# Antibody mutations at the surface of a bacterial demethylase

The target is a bacterial demethylase, possibly one domain of it: MIEKFKTKVGWTVYKIPAIKTTLWGGFGICDHCNSSTDFGYLIPVLNHYCCEKCFRDWEKTARFYPEDLEVENKRIKYYENILNIIEKRGKE

The starting antibody Fv, with heavy (H:) and light (L:) chains each numbered sequentially, is: VH: QVQLVQSGAEVKKPGSSVKVSCEASGVNFRDSAFSWVRQAPGQGLEWMGGIVVYYELTNYAQKFQGRVTITADGLTSTVYMELSRLRSEDTAVYFCARILQDLKTGKIAIDIWGQGTMVTVSA VL: DIQMTQSPSSLSASVGDRVTITCRASQSVPRRLNWYQQKPGKAPSLLIFSASRLESGVPSRFSGSGSGTDFTLTISSLQPEDFATYYCQQYNPGLYTFGQGTKVEIK

Modelled complex:
Amino acid sequence: MIEKFKTKVGWTVYKIPAIKTTLWGGFGICDHCNSSTDFGYLIPVLNHYCCEKCFRDWEKTARFYPEDLEVENKRIKYYENILNIIEKRGKE
Amino acid sequence: QVQLVQSGAEVKKPGSSVKVSCEASGVNFRDSAFSWVRQAPGQGLEWMGGIVVYYELTNYAQKFQGRVTITADGLTSTVYMELSRLRSEDTAVYFCARILQDLKTGKIAIDIWGQGTMVTVSA
Amino acid sequence: DIQMTQSPSSLSASVGDRVTITCRASQSVPRRLNWYQQKPGKAPSLLIFSASRLESGVPSRFSGSGSGTDFTLTISSLQPEDFATYYCQQYNPGLYTFGQGTKVEIK
């Protein structure tokens, strides 16, 4: 199941099972530690997919930068379209 | 033995369209993803777009958005690429290729390529 | 889209030489970078995936390194069959980009 939420400092994040993103390209492997993961966190403002450990580590030190909101919003639009297609077809 | 076999060479006039086929064998087609990559004579590789068959999810390079359509037919295990409003600079070899994702090794790559299809656009 | 710039565009080398090819991304792509070899009249073949991992059957004289924006392909001792064009390729989720290629020619 894909879960959308905001971090404490306000960034949008999606928790996504790796299997739902297979063959889409670029997900299922943590961008920070290169480990495979069954569930990961897609962070639009970074354009990264992270395992839980690396996500929690990032979250501890993450700061909010208003100037990056435009980049985040553009990526959210891109990802929302793709994730909606995956959810409709997959019917978990 | 995974194999991608493409349709034959084509000669087209400017303004027309071309549809190239790519038949896959030795693979679970429904669970596969494919790319189309072109190469003009003496030039480099240019990614055009791809399709994830299971989701019918397509994505196209910005340069080709609006001119390219990639589709898949599960009954014939065939991927198609259609390029419209052809111009002389669209003269190229067009490759279909399989995108492999192996979560255990972290491999995400184009690993199997078709033989290529020459499309010549001339008046 | 992310731009990939290879350097050099071409080079001449002798059998036995150490060859180094670089690739720079316009944005960080962590380790989401592959290297391909293409011989004249043939489709490309995968050499290196995830920046540094060798594809099965590829000789150990090939190696890849780097992360983020700067990546290197190295051939430690050039062999006659290595005269070819080499491409880097990034994969951002759903979008791929090739570098312009580096042609390695016999001196």
């Amino acid at each position: 199941m894909i879960e959308k939420f905001k971090t404490k400092v306000g960034w949008t994040v999606y928790k996504i099972p790796a299997i739902k993103t297979t063959l889409w390209g670029g997900f299922g492997i943590c961008d920070h530690c290169n480990s495979s993961t069954d569930f990961g966190y897609l962070i639009p403002v970074l354009n990264h997919y992270c395992c839980e450990k690396c996500f929690r580590d990032w979250e501890k030190t993450a700061r909010f930068y208003p100037e990056d909101l435009e980049v985040e919003n553009k990526r959210i639009k891109y990802y929302e379209n793709i994730l909606n297609i995956i959810e409709k077809r997959g019917k978990e | 033995q995974v194999q991608l076999v493409q349709s034959g060479a084509e000669v087209k006039k400017p303004g027309s369209s071309v549809k190239v086929s790519c038949e896959a064998s030795g693979v679970n087609f429904r669970d596969s993803a494919f790319s189309w990559v072109r190469q003009a004579p003496g030039q480099g590789l240019e990614w055009m777009g791809g399709i994830v068959v299971y989701y019918e999810l397509t994505n196209y390079a910005q340069k080709f958005q609006g001119r390219v359509t990639i589709t898949a037919d599960g009954l014939t295990s065939t991927v198609y690429m259609e390029l419209s409003r052809l111009r002389s600079e669209d003269t190229a070899v067009y490759f279909c290729a399989r995108i492999l994702q192996d979560l255990k090794t972290g491999k995400i790559a184009i690993d199997i390529w078709g033989q290529g299809t020459m499309v010549t656009v001339s008046a | 889209d992310i731009q990939m710039t290879q350097s050099p565009s071409s080079l001449s080398a002798s059998v036995g030489d150490r060859v180094t090819i670089t690739c720079r991304a316009s944005q960080s792509v962590p380790r989401r970078l592959n290297w391909y070899q293409q011989k004249p009249g043939k489709a490309p073949s995968l050499l290196i995936f995830s920046a540094s991992r060798l594809e099965s059957g590829v000789p150990s004289r090939f190696s890849g390194s780097g992360s983020g924006t700067d990546f290197t392909l190295t051939i430690s001792s050039l062999q006659p069959e290595d005269f070819a064009t080499y491409y880097c390729q990034q994969y951002n989720p759903g979008l791929y980009t090739f570098g312009q290629g580096t042609k390695v020619e016999i001196k």

Every structure and every effect on binding described here is a computational prediction, not a measurement.

## CDR-H2, CDR-L3 and their neighbours

The first trial, H:p.Val52Arg, replaces a CDR-H2 valine that rests against target Leu23 and Trp24. There is reason to expect that it makes binding much weaker, and the starting design remains the incumbent. No reliable binding mode emerges, probably because a long, charged side chain cannot fit this compact hydrophobic site.

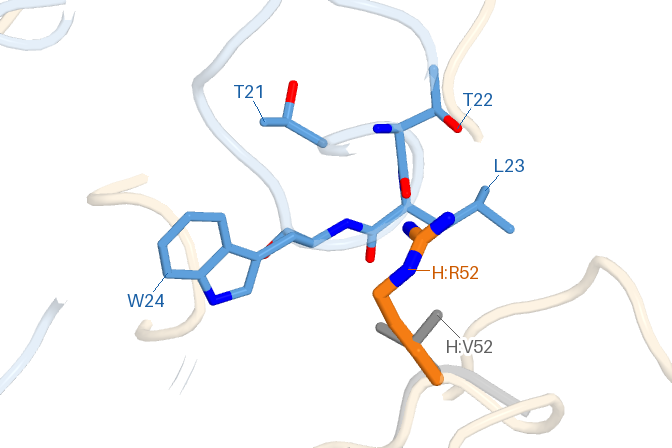
H:p.Val52Arg is overlaid on the incumbent's pose near target Leu23 and Trp24, with the old side chain gray, the new one orange and target residues blue. The close-ups each come from a single predicted structure, whose polar contacts are dashed; the text follows the consensus of the predictions, so the two can differ.

In CDR-L3, L:p.Asn92Gln lengthens an amide that hydrogen-bonds to target Asn47. It renders the binder more potent in the prediction, and this variant becomes the incumbent. The glutamine only grazes target Asn47, Tyr78 and Tyr79, but L:Pro93 now reaches target Tyr79 and L:Tyr96 bonds to the target Gly25 backbone. The benefit may therefore come from better seating of the whole loop.

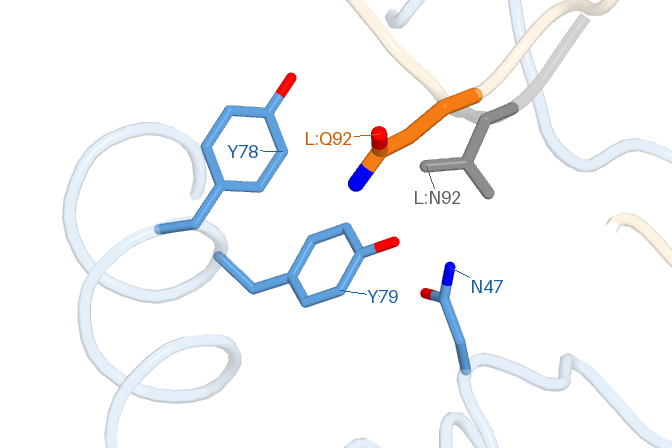
L:p.Asn92Gln is shown with target Asn47, Tyr78 and Tyr79.

The next trial combines H:p.Gln101Thr, H:p.Leu103Asn and L:p.Leu95Tyr. In CDR-H3, the glutamine touches target Thr22 and bonds to its backbone, while H:Leu103 covers target Ala18, Ile19, Thr22 and Gly28. L:Leu95 brushes target Tyr78. The variant is expected to fall far short of the incumbent and is dropped. Its placement is uncertain; lost reach at H:101 and lost hydrophobic contact at H:103 are plausible causes that cannot be separated.

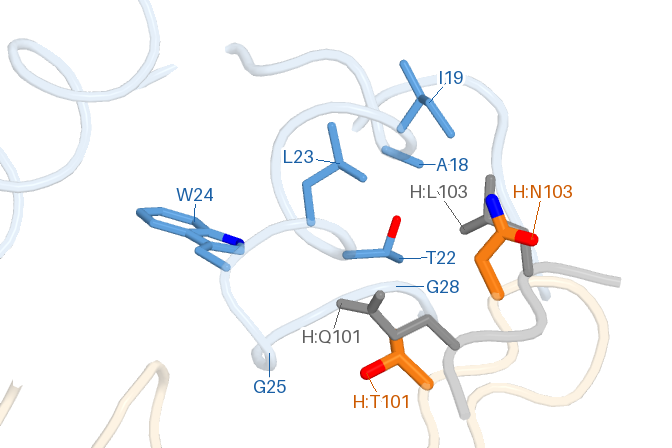
H:p.Leu103Asn and H:p.Gln101Thr are shown with target Ala18, Ile19, Thr22 and Gly28.

H:p.Glu56Arg, H:p.Leu57Pro and H:p.Ile108Asp alter, respectively, a salt bridge to target Arg89, a contact with target Ile85 and a contact with target Gly25. The computed verdict is strongly detrimental, and the incumbent stands. No convincing complex forms. Charge repulsion, a proline-constrained backbone and a partly buried carboxylate could each contribute.

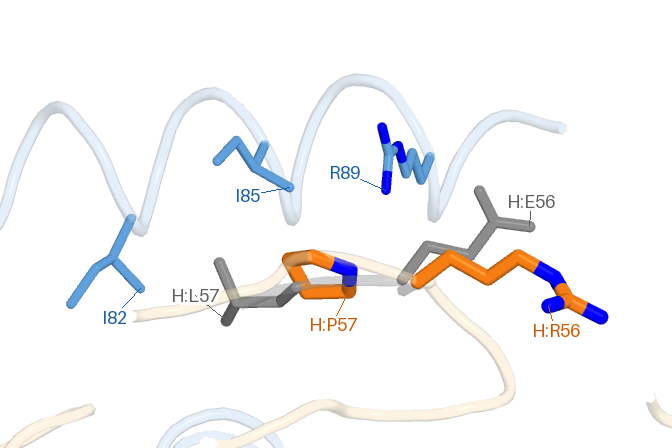
H:p.Leu57Pro and H:p.Glu56Arg are overlaid on the incumbent's pose near target Ile82, Ile85 and Arg89.

Another trial joins L:p.Arg32Leu, L:p.Pro93Ile and L:p.Gly94Met. The CDR-L1 arginine pairs with target Asp31, touches Phe27 and bonds to the Asn47 backbone. The proline lies against target Gly26, Phe27 and Tyr79, with a backbone bond to Tyr78, and the glycine skims target Trp24 and Tyr78. There is reason to expect much weaker binding, so none is kept. The Fv finds no dependable position, perhaps because it loses a polar anchor while CDR-L3 changes shape.

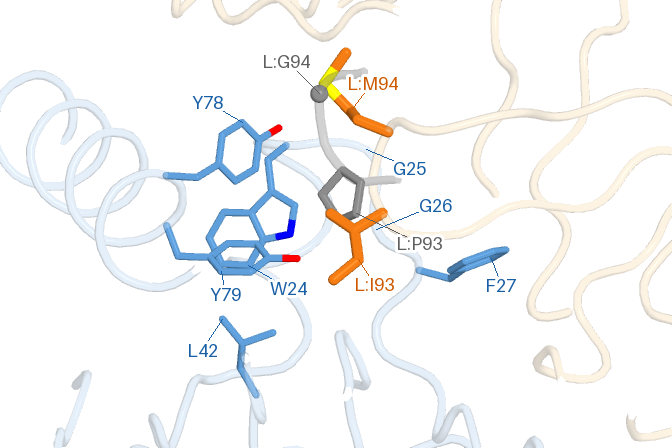
L:p.Pro93Ile and L:p.Gly94Met are shown with target Trp24 to Phe27, Tyr78 and Tyr79.

## The CDR-H3 tip and surrounding contacts

H:p.Asn59Met, H:p.Leu103Arg and L:p.Leu95Tyr replace an asparagine bonded to target Tyr78, the leucine over target Ala18, Ile19, Thr22 and Gly28, and the leucine near target Tyr78. They render the binder neither more nor less potent, as modelled, and the incumbent stays. The methionine leans on target Tyr78, the arginine bonds to the target Thr37 backbone, and the tyrosine remains peripheral. L:Tyr96 loses its bond to target Gly25, so gains and losses may cancel.

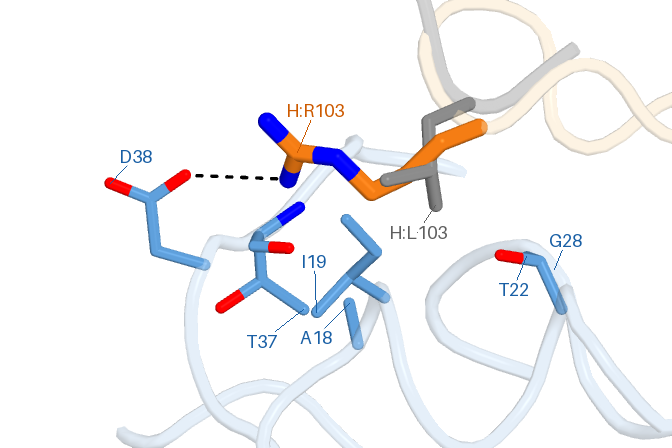
H:p.Leu103Arg is shown with target Ala18, Ile19, Thr22, Gly28 and Thr37.

L:p.Pro30Tyr changes a CDR-L1 proline that sits against target Asp31 and His48. The variant is expected to fall short of the incumbent and is set aside. The tyrosine keeps the His48 contact and bonds to the target Leu46 backbone. However, L:Gln27, L:Pro93 and L:Tyr96 lose contacts with target Arg75, Tyr79 and Gly25, respectively, suggesting that in this background the ring displaces the light chain.

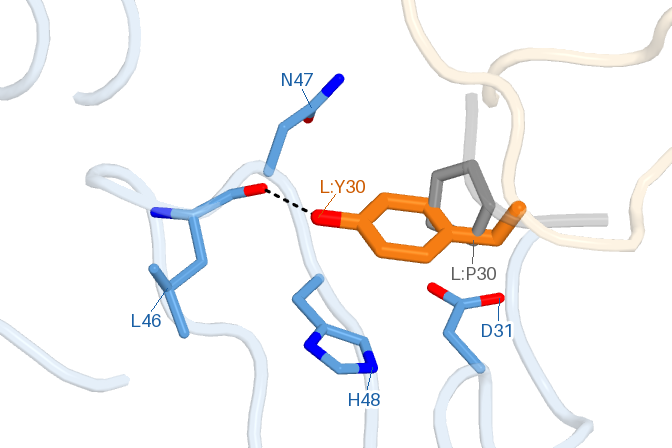
L:p.Pro30Tyr is shown with target Asp31, Leu46, Asn47 and His48.

L:p.Tyr91Lys removes a CDR-L3 ring that lies on target Gly26. The predicted verdict is strongly detrimental, leaving the incumbent in place. No trustworthy arrangement is found. A flat ring probably suits the exposed backbone of glycine better than a flexible, charged chain does.

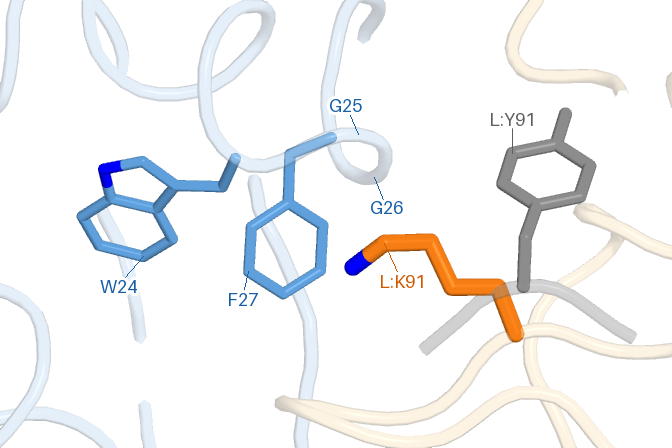
L:p.Tyr91Lys is overlaid on the incumbent's pose beside target Trp24 to Phe27.

H:p.Glu56Thr substitutes the glutamate paired with target Arg89. There is reason to expect that binding is neither stronger nor weaker, and the glutamate is retained. Threonine scarcely reaches the arginine, so the salt bridge seems to contribute little, perhaps because water competes for both charges.

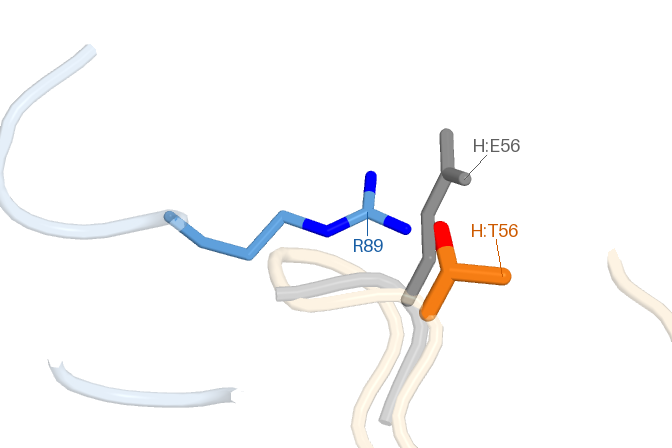
H:p.Glu56Thr is shown with target Arg89.

H:p.Leu103Val shortens the side chain spanning target Ala18, Ile19, Thr22 and Gly28. It renders the binder less potent in the prediction and is not adopted. Of those contacts only Thr22 survives, suggesting that hydrophobicity needs sufficient reach here.

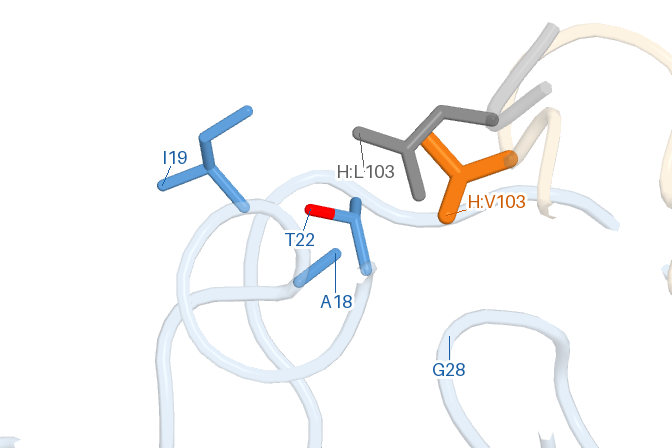
H:p.Leu103Val is shown with target Ala18, Ile19, Thr22 and Gly28.

## Around target Arg89 and the Thr22–Gly28 loop

H:p.Tyr55Phe is tried with H:p.Ile108Pro and L:p.Gly94Pro. The tyrosine contacts target Leu23, Ile86 and Arg89, with a backbone bond to the last. The isoleucine meets target Gly25, and the glycine lies near target Trp24 and Tyr78. The variant is expected to fall far short of the incumbent and is discarded. It has no well-defined placement; two new prolines may distort the CDR3 loops, though the missing hydroxyl could also matter.

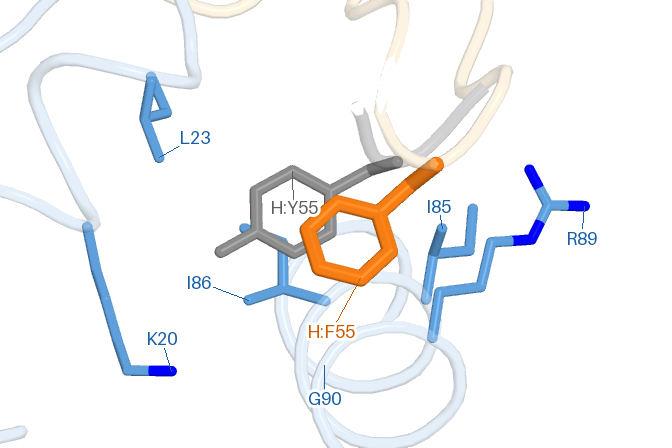
H:p.Tyr55Phe is overlaid on the incumbent's pose near target Leu23, Ile86 and Arg89.

H:p.Tyr55Phe next accompanies H:p.Glu56Asp and L:p.Tyr96Lys. Both heavy-chain residues engage target Arg89, while L:Tyr96 touches target Gly25 and bonds to its backbone. The computed verdict is strongly detrimental, and the incumbent holds. Again no credible complex results. Placing lysine against the target loop may be costly, but phenylalanine, never tested alone, also remains a suspect.

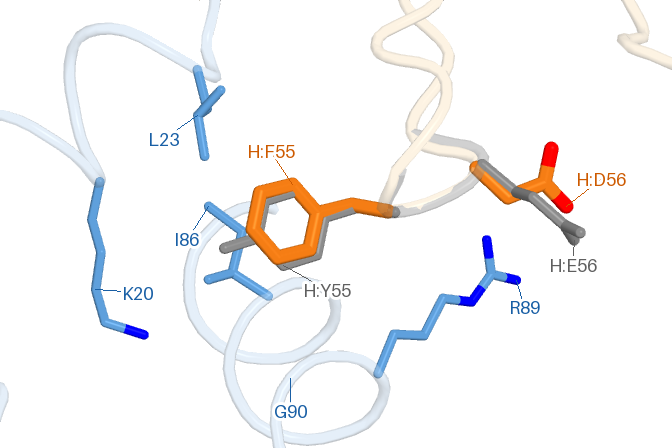
H:p.Tyr55Phe and H:p.Glu56Asp are overlaid on the incumbent's pose near target Leu23, Ile86 and Arg89.

H:p.Leu103Trp enlarges the side chain over target Ala18, Ile19, Thr22 and Gly28. There is reason to expect weaker binding, and leucine stays. Tryptophan keeps only the Ala18 and Thr22 contacts. Shape apparently matters more than bulk: the rigid ring covers less of the patch, without the backbone bond that may have compensated in the arginine variant.

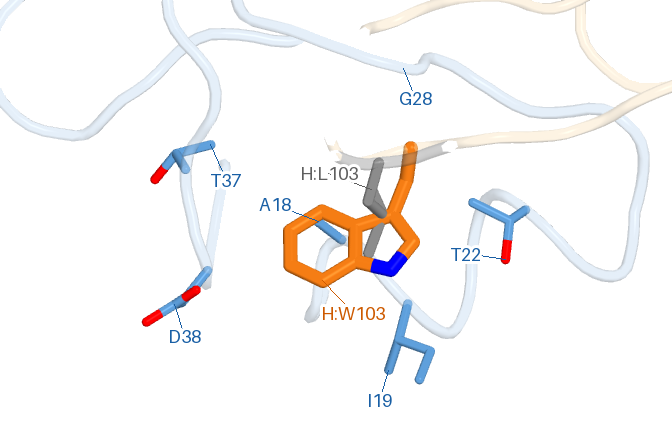
H:p.Leu103Trp is shown with target Ala18, Ile19, Thr22 and Gly28.

## CDR-H3 and the light-chain loops

The next trial brings together H:p.Gln101His, H:p.Gly106Lys and L:p.Pro30Tyr. The glutamine engages target Thr22, the glycine barely meets target Ile29, and the proline rests on target Asp31 and His48. The combination renders the binder far more potent in the prediction and becomes the incumbent.

The histidine touches target Thr22 and bonds to the Phe27 backbone, while the lysine touches target Asn34 and bonds to its backbone. The tyrosine keeps both of the proline's contacts and adds a bond to the target Leu46 backbone. H:Ile108 gains target Ile29, although L:Tyr96 loses its bond to target Gly25. Since L:p.Pro30Tyr alone was unfavorable, the heavy-chain pair probably supplies the gain or helps accommodate the ring.

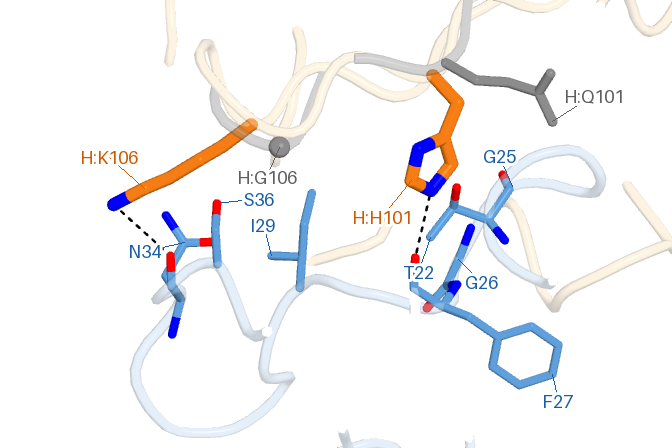
H:p.Gln101His and H:p.Gly106Lys are shown with target Thr22, Phe27, Ile29 and Asn34.

L:p.Gly94Ala adds a methyl group where glycine skims target Trp24 and Tyr78. The variant is expected to roughly equal the incumbent and is not carried forward. Alanine also approaches target Gly25 and Ile82, but only lightly. L:Tyr91 gains target Gly26, and target Ile29 exchanges H:Leu103 for H:Lys106. There seems to be room for a methyl but little reward.

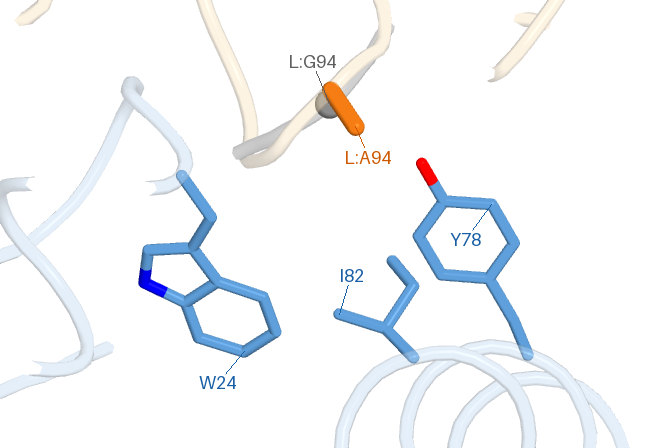
L:p.Gly94Ala is shown with target Trp24, Tyr78 and Ile82.

H:p.Ile108Thr, L:p.Gln27Glu and L:p.Val29Ile change an isoleucine on target Gly25, Gly26 and Ile29, a glutamine bonded to target Arg75, and a valine with no persistent target contact. The predicted verdict is beneficial, and the variant becomes the incumbent. The glutamate forms a salt bridge with Arg75, the threonine retains only Gly25, and L:Ile29 stays clear of the target. H:His101 picks up target Ile29, while H:Lys106 loses its bond to target Asn34. The charge pair is a plausible explanation, but no variant isolates it.

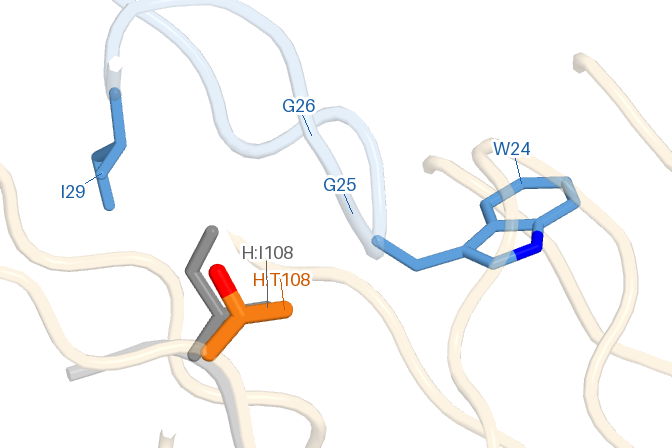
H:p.Ile108Thr is shown with target Trp24, Gly25, Gly26 and Ile29.

## What the target asks of a binder

The best design carries H:p.Gln101His, H:p.Gly106Lys, H:p.Ile108Thr, L:p.Gln27Glu, L:p.Val29Ile, L:p.Pro30Tyr and L:p.Asn92Gln. It has a confidently modelled interface and is predicted to bind far better than the starting Fv.

Its sequence is: VH: QVQLVQSGAEVKKPGSSVKVSCEASGVNFRDSAFSWVRQAPGQGLEWMGGIVVYYELTNYAQKFQGRVTITADGLTSTVYMELSRLRSEDTAVYFCARILHDLKTKKTAIDIWGQGTMVTVSA VL: DIQMTQSPSSLSASVGDRVTITCRASESIYRRLNWYQQKPGKAPSLLIFSASRLESGVPSRFSGSGSGTDFTLTISSLQPEDFATYYCQQYQPGLYTFGQGTKVEIK

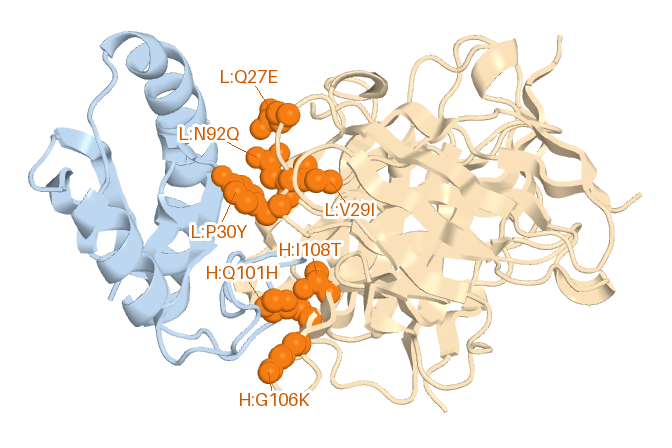
The final complex shows the target in pale blue, the binder in pale orange and side chains that differ from the start as orange spheres.

The predictions favor close, uncharged packing on the target loop from Thr22 to Ile29. This means a compact hydrophobic residue at H:52, leucine at H:103, proline at L:93 and aromatic rings at L:91 and L:96, with histidine at H:101 bonding to the exposed backbone. On the target helices, H:Tyr55 and H:Leu57 cover the surface from Ile82 to Arg89, while H:Asn59 and L:Gln92 offer hydrogen bonds to Tyr78 and Tyr79.

The favored design also places L:Arg32 opposite target Asp31 and L:Glu27 opposite target Arg75, whereas the charge at H:56 appears dispensable. L:Tyr30 is supported only alongside H:His101 and H:Lys106.

The predictions argue against arginine at H:52, lysine at L:91, and valine or tryptophan at H:103. With less certainty, because these mutations were only tested in groups, they discourage new prolines in the contact loops and new charges at H:108 or L:96.